# Fitting a helical minibinder to a DUF393 protein

How does a binder cover greasy side chains without stranding the polar groups beside them? This site on a DUF393 domain-containing protein from Actinomycetota mixes aliphatic and aromatic surface with hydroxyls, charges and exposed backbone.

Target: MSAILITDGNCAFCQRTAAKLANIVSKGWANVPSTELAESYGLTAEQLAQSVWLIEFAGAEVNKYRGAKAVGKVLRMRGGLWGAVGWLTFIPPTSWVAAGLYRLVANNRKFFSRFV

Starting binder, 75 residues: PSPEVLKVLQEAHKDSIELVDEAEDKGESVKEVEKLLKKVEAKLKKYEKKGGKEAKKAIKGFEKFREALLKQYAQ

A model of the two together, with the target as the first chain:
Amino acid sequence: MSAILITDGNCAFCQRTAAKLANIVSKGWANVPSTELAESYGLTAEQLAQSVWLIEFAGAEVNKYRGAKAVGKVLRMRGGLWGAVGWLTFIPPTSWVAAGLYRLVANNRKFFSRFV
Amino acid sequence: PSPEVLKVLQEAHKDSIELVDEAEDKGESVKEVEKLLKKVEAKLKKYEKKGGKEAKKAIKGFEKFREALLKQYAQ
């Protein structure tokens, strides 16, 4: 399984958090901060500014995941404890909590940047 | 983008992630990874003349993609 996390290149917080995710999950994916790449997959600059997006290559299928599920899917690639955390982003009710936390952090990036 | 260009682009993205993972397992140098990625890019560039504006944009996006992969690999 191979994936690309598409992120906003103008967001230092996003880049720092993607780097921390790479320390947890080192294989199978890459962070690519490119609007041009996003547009190739039908995503707009506005969508990318609001959330990260993951493009997953699953055999013949190409899947897209947004926000908390994008991060969760990368964590699922790790397995173990981190894999369990990743699965919780897909299963109600923990998926609802994860989505809410993602939105909270995404809407308050300056405040949360102090911890990254 | 046209279905043909999109399919080639998606395959190039997938192949690039896989080759970087394999290169990491083998301990390949940054220069060797760059060489491998440029070979993928060359295959994609064959569509630039046929694909017009959409292919040109996709190839420019791939250059940034290659640079991002190399940066992460070198770390």

Initially, the binder's first helix lays Q10, H13 and I17 across target residues including I4, W29, Y41 and F57, while its third helix sets F65 against target I4 and V32. Every structure and outcome here comes from computational prediction, not measurement.

## Design 1

Q: Are H13M, I17K and E24R together positive, negative or null for affinity?

A: Positive, the prediction says, and this becomes the incumbent, our best design so far. Binder M13 keeps only target I4 among histidine's partners, K17 hydrogen-bonds to the target's S26 backbone, and R24 finds no stable partner. The binder shifts, bringing its L6 onto target S40 and Y41, which may contribute.

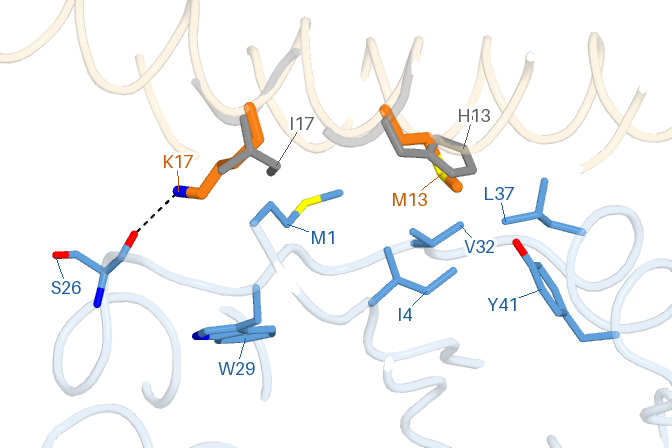
H13M and I17K, with old side chains gray and new ones orange, near target I4, S26 and Y41 in blue. Here and below, any dashes link polar atoms that lie close in one sampled model; the text goes by what most predictions agree on, which may be fewer bonds.

## Design 2

Q: Does L6G/Q10K/A68L improve on the incumbent?

A: No, it's a large predicted step backward, with no reliable placement. Glycine removes the side chain covering target S40 and Y41, and Q10K replaces a hydrogen-bond partner of that tyrosine. Either could matter.

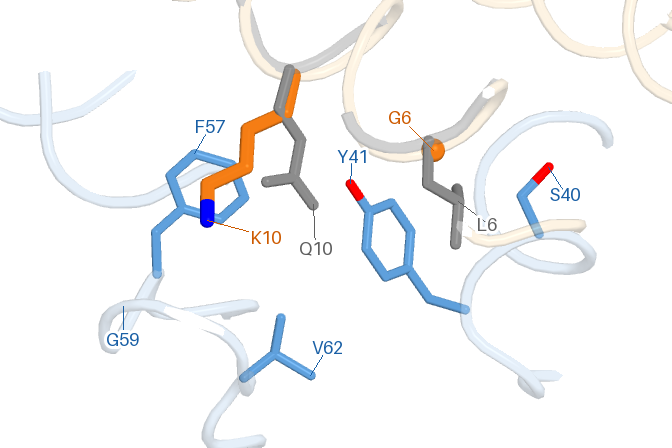
Q10K and L6G, overlaid on the earlier pose, near target S40, Y41 and F57.

## Design 3

Q: What is the binding consequence of L6Y/K57E/L69K?

A: Greatly reduced predicted binding. The binder docks differently, with Y6 against target I4, V32 and L37, and K69 on target A60. K57E loses the salt bridge to target E39, and repulsion may encourage the rearrangement.

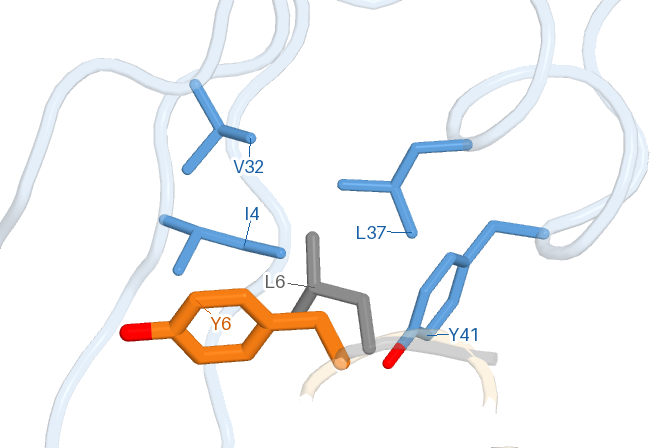
L6Y in the new pose, with target I4, V32, L37 and Y41.

## Design 4

Q: How would you rate M13E/K14W/A68L for affinity?

A: Strongly negative in the prediction, which leaves the docking uncertain. Binder M13 lies against target I4, where burying a carboxylate would plausibly be costly, although the other mutations may share the blame.

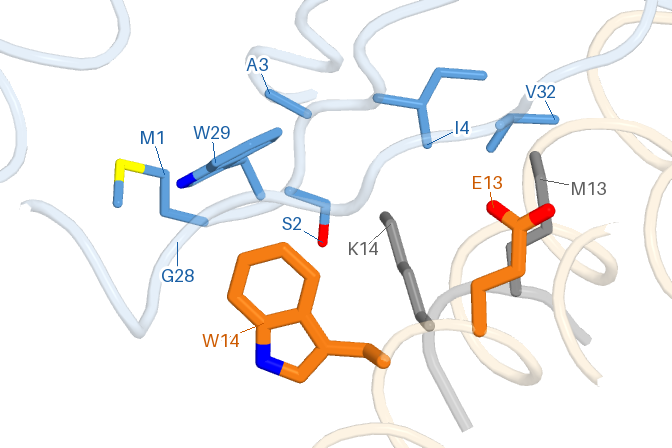
K14W and M13E near target M1, I4 and W29.

## Design 5

Q: Is Q10I/M13I/K17L an improvement?

A: No, it's computed to be far worse. Yet binder I13 reaches target I4, L37 and F57, and L17 covers target S2, A3 and W29. Lost polar contacts may outweigh this packing: isoleucine cannot keep Q10's hydrogen bond to target Y41, and binder K64 loses its salt bridge to target E36.

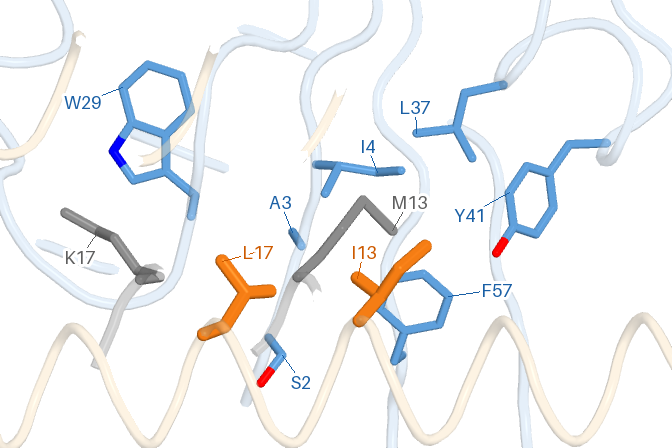
K17L and M13I near target A3, I4, W29 and F57.

## Design 6

Q: What do L6F, K57A and Q72E do to binding?

A: They sharply reduce it in the model, and no dependable pose emerges. K57A removes the charge paired with target E39, while Q72E introduces one where glutamine touches target A19, A22 and N23. The effect of L6F cannot be separated from these.

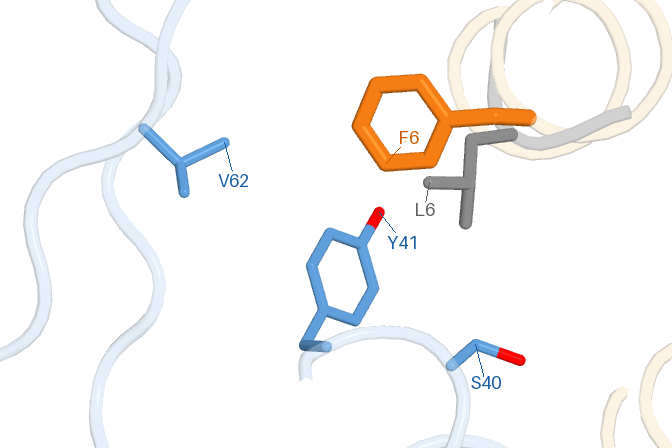
L6F, overlaid on the earlier pose, beside target S40, Y41 and V62.

## Design 7

Q: Is D21Y/G61S/K64S positive, negative or null?

A: Very negative for expected affinity, with the binder's position unresolved. Binder D21 and G61 only graze the target, so losing K64's salt bridge to target E36 is the most visible suspect.

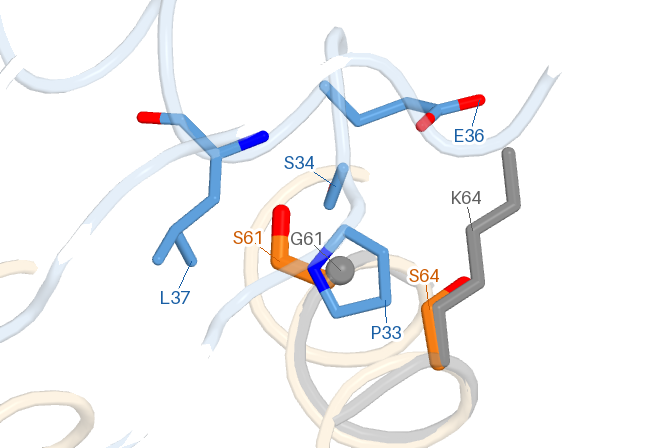
K64S and G61S, overlaid on the earlier pose, near target S34, E36 and L37.

## Design 8

Q: Does P1G/G61D/F65Y beat the incumbent?

A: No, it's a predicted step backward. Binder D61 hydrogen-bonds to target S40 and Y41, Y65 touches target I4 and A30, and G1 makes no lasting contact. The pose shifts and binder L6 leaves target S40 and Y41, so the new bonds may come at packing's expense.

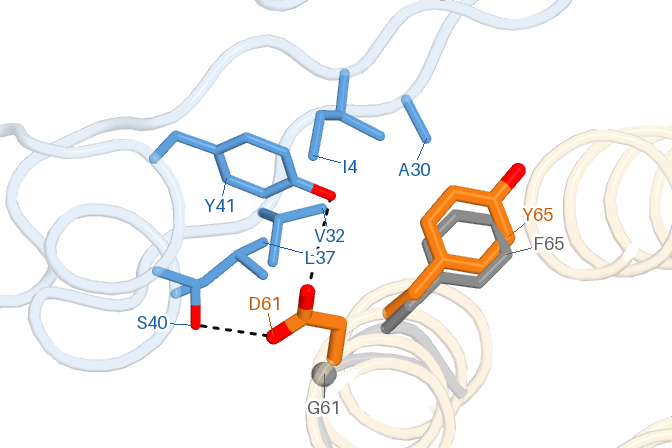
F65Y and G61D in the new pose, with target I4, A30, S40 and Y41.

## Design 9

Q: How does binding respond to L9M/K57R/F65A?

A: It is predicted to fall steeply, with no trustworthy complex. L9M and K57R broadly preserve their chemistry, whereas F65A removes the ring covering target A30 and V32, making it the likeliest cause.

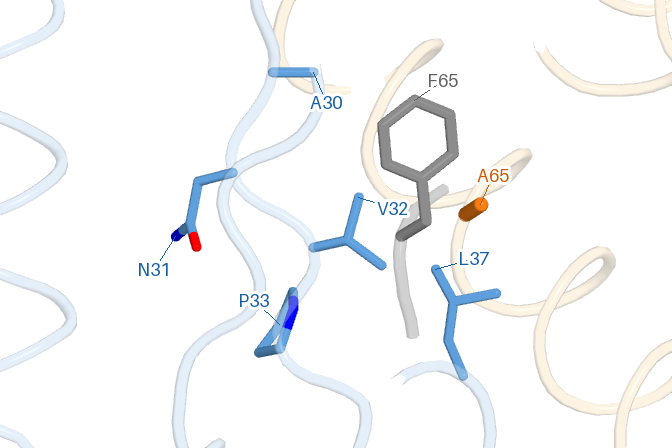
F65A beside target A30, V32 and L37.

## Design 10

Q: What affinity rating would you give L9M/F65L/A68F?

A: Strongly negative, as modelled, and the docking is unsettled. Leucine may fill the space over target A30 and V32 less well than phenylalanine, or binder F68 may crowd target P33.

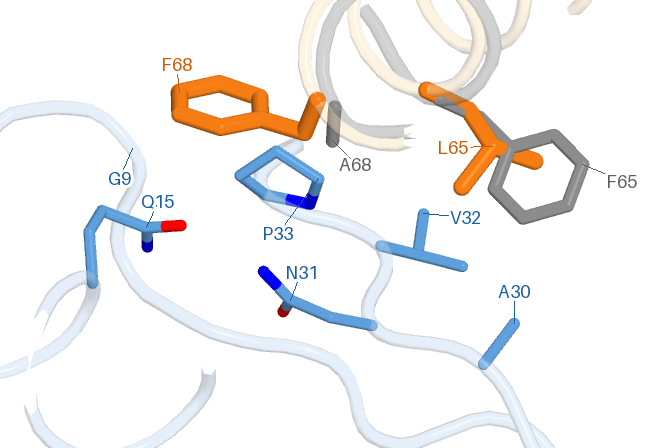
A68F and F65L, overlaid on the earlier pose, near target A30, V32 and P33.

## Design 11

Q: Is D25E/K57Y/F65L an improvement?

A: No, it's a major predicted setback, without a convincing pose. Tyrosine cannot replace lysine's salt bridge to target E39. F65L appears again, raising suspicion without isolating its effect.

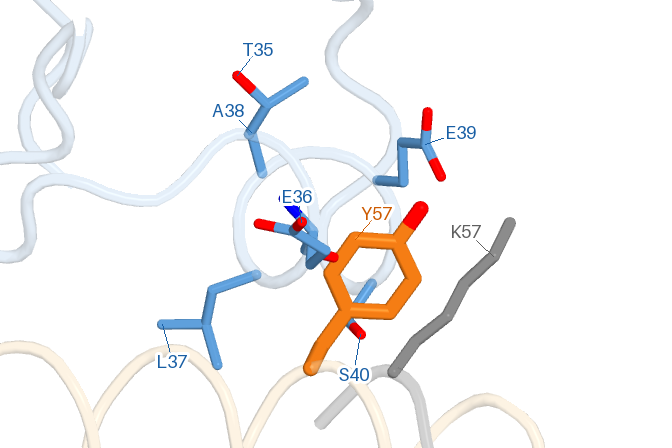
K57Y, overlaid on the earlier pose, near target E36, E39 and S40.

## Design 12

Q: How would you summarise the effect of L6F/K17L/G61H?

A: Enhanced predicted binding, and all three mutations carry forward into the new incumbent. In a shifted pose, binder F6 covers target S40 and Y41, while L17 nestles among target S2, A3, W29, A30 and F57, a largely nonpolar patch. Binder H61 reaches target E36 and L37, which glycine scarcely touches, and hydrogen-bonds to target S40. L6F and K17L also appear in losing designs, so their companions evidently matter.

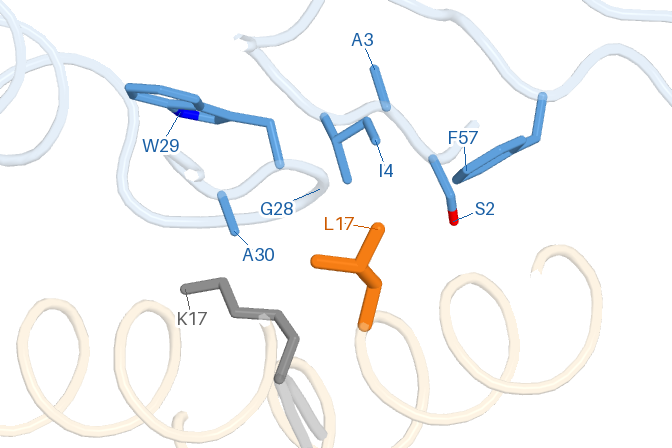
K17L among target S2, A3, W29, A30 and F57.

## Design 13

Q: Is P1N/F6I/D21H positive, negative or null?

A: Heavily negative for computed affinity. Binder N1 stays peripheral, I6 loses target Y41, and H21 lacks aspartate's hydrogen bond to the target's G28 backbone. The bond from binder H61 to target S40 also disappears, suggesting damage at several points.

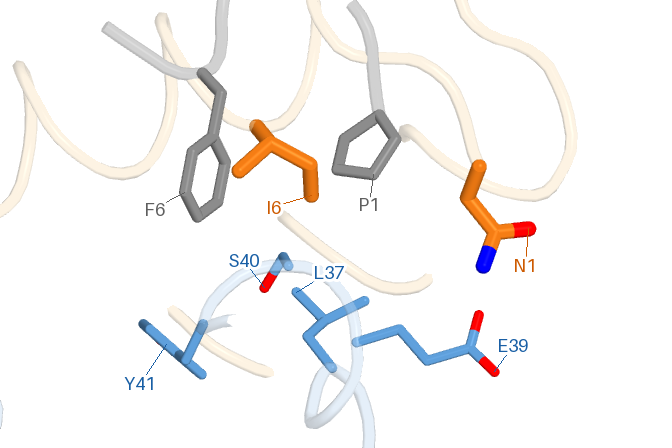
F6I and P1N near target E39, S40 and Y41.

## Design 14

Q: Does F6T/H61F/A68R improve on the incumbent?

A: No, it's predicted to be much worse. Binder T6 loses steady contact, and F61 touches target V32 and L37 but cannot hydrogen-bond to target S40. A new bond from binder R68 to the target's N31 backbone apparently fails to compensate.

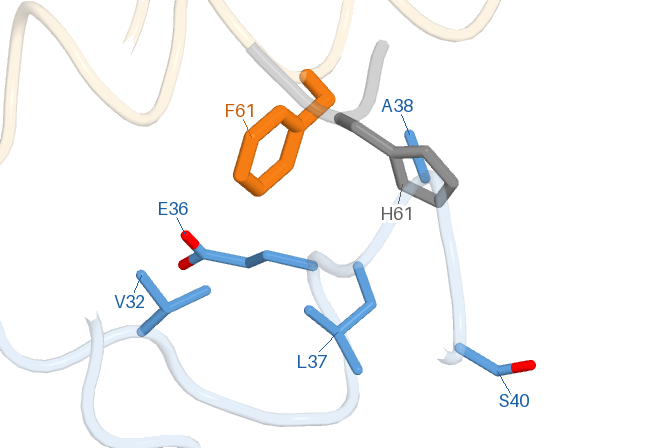
H61F near target V32, E36, L37 and S40.

## Design 15

Q: What happens to binding with F6L/D21L/R24Y?

A: It drops markedly in the prediction, which cannot place the binder reliably. Binder D21 and R24 hydrogen-bond to the backbone of target G28 and S26, respectively. Replacing both may release that loop, while F6L shrinks the side chain against target Y41.

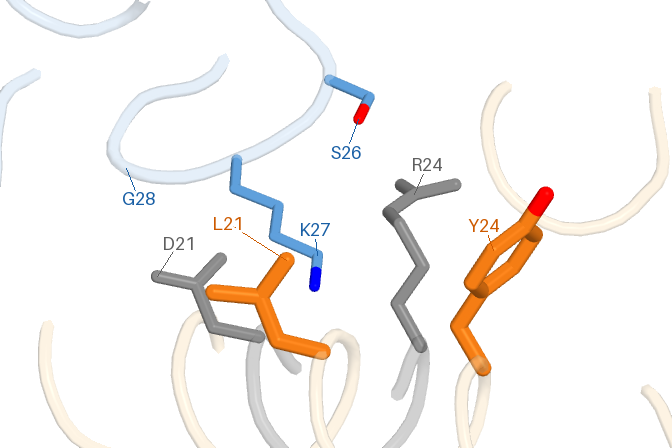
D21L and R24Y beside target S26, K27 and G28.

## Design 16

Q: How does L9K/F65W/Q75N rate for affinity?

A: Strongly negative, by prediction. Binder W65 keeps target I4 and V32, and K9 hydrogen-bonds to target S40, but F6 loses that serine. The shorter N75 also gives up glutamine's bonds to target N23 and the A19 backbone. These losses may outweigh the gains.

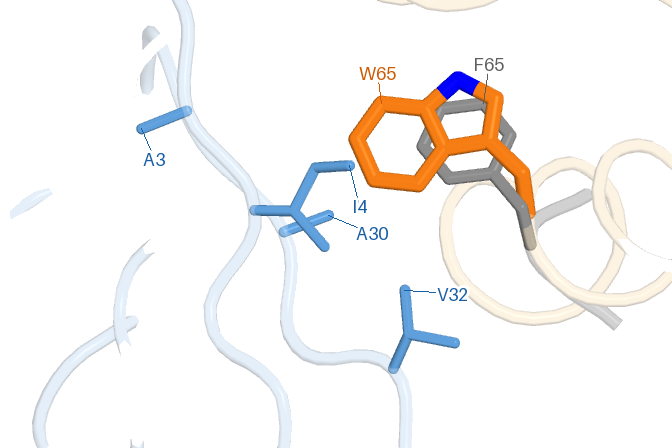
F65W with target A3, I4, A30 and V32.

## Design 17

Q: Is L17F/H61N/K64I an improvement?

A: No, it's a modelled step backward. Binder F17 occupies much the same patch and N61 still bonds to target S40. However, I64 cannot form a salt bridge with target E36, and binder Q10 and M13 lose target Y41 and I4, respectively, any of which could explain the decline.

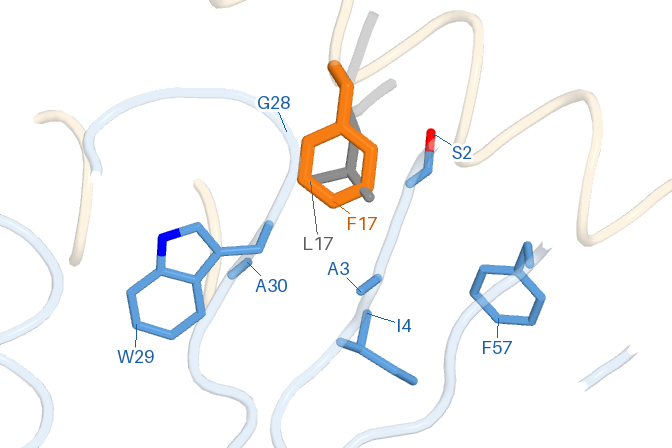
L17F among target S2, A3, G28, W29 and A30.

## What the target wants

Design 12 is the overall best, with a confidently modelled interface and far better predicted binding than the start. It carries L6F, H13M, I17L, E24R and G61H.

Final binder: PSPEVFKVLQEAMKDSLELVDEARDKGESVKEVEKLLKKVEAKLKKYEKKGGKEAKKAIKHFEKFREALLKQYAQ

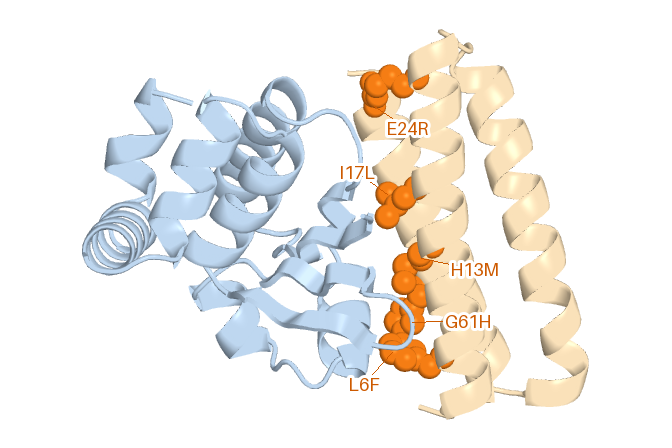
The final complex, with the target pale blue, the binder pale orange and side chains that differ from the start as orange spheres.

Because mutations come in groups, individual preferences remain inferences. The predictions favor a nonpolar core on the binder: phenylalanine at 6 against target Y41, methionine at 13 against target I4 and F57, leucine at 17 by target W29, and phenylalanine at 65 over target I4 and V32.

Around it, they favor polar side chains with matching partners: binder Q10 with target Y41, H61 with target S40, K64 with target E36, and D21, R24 and D25 along the target's S26–G28 loop. Binder glutamines Q72 and Q75 add backbone hydrogen bonds.

They disfavor combinations that put small residues at binder position 6, add charge at 13, replace F65 or strip away those polar partners. Extra packing alone does not assure better predicted binding.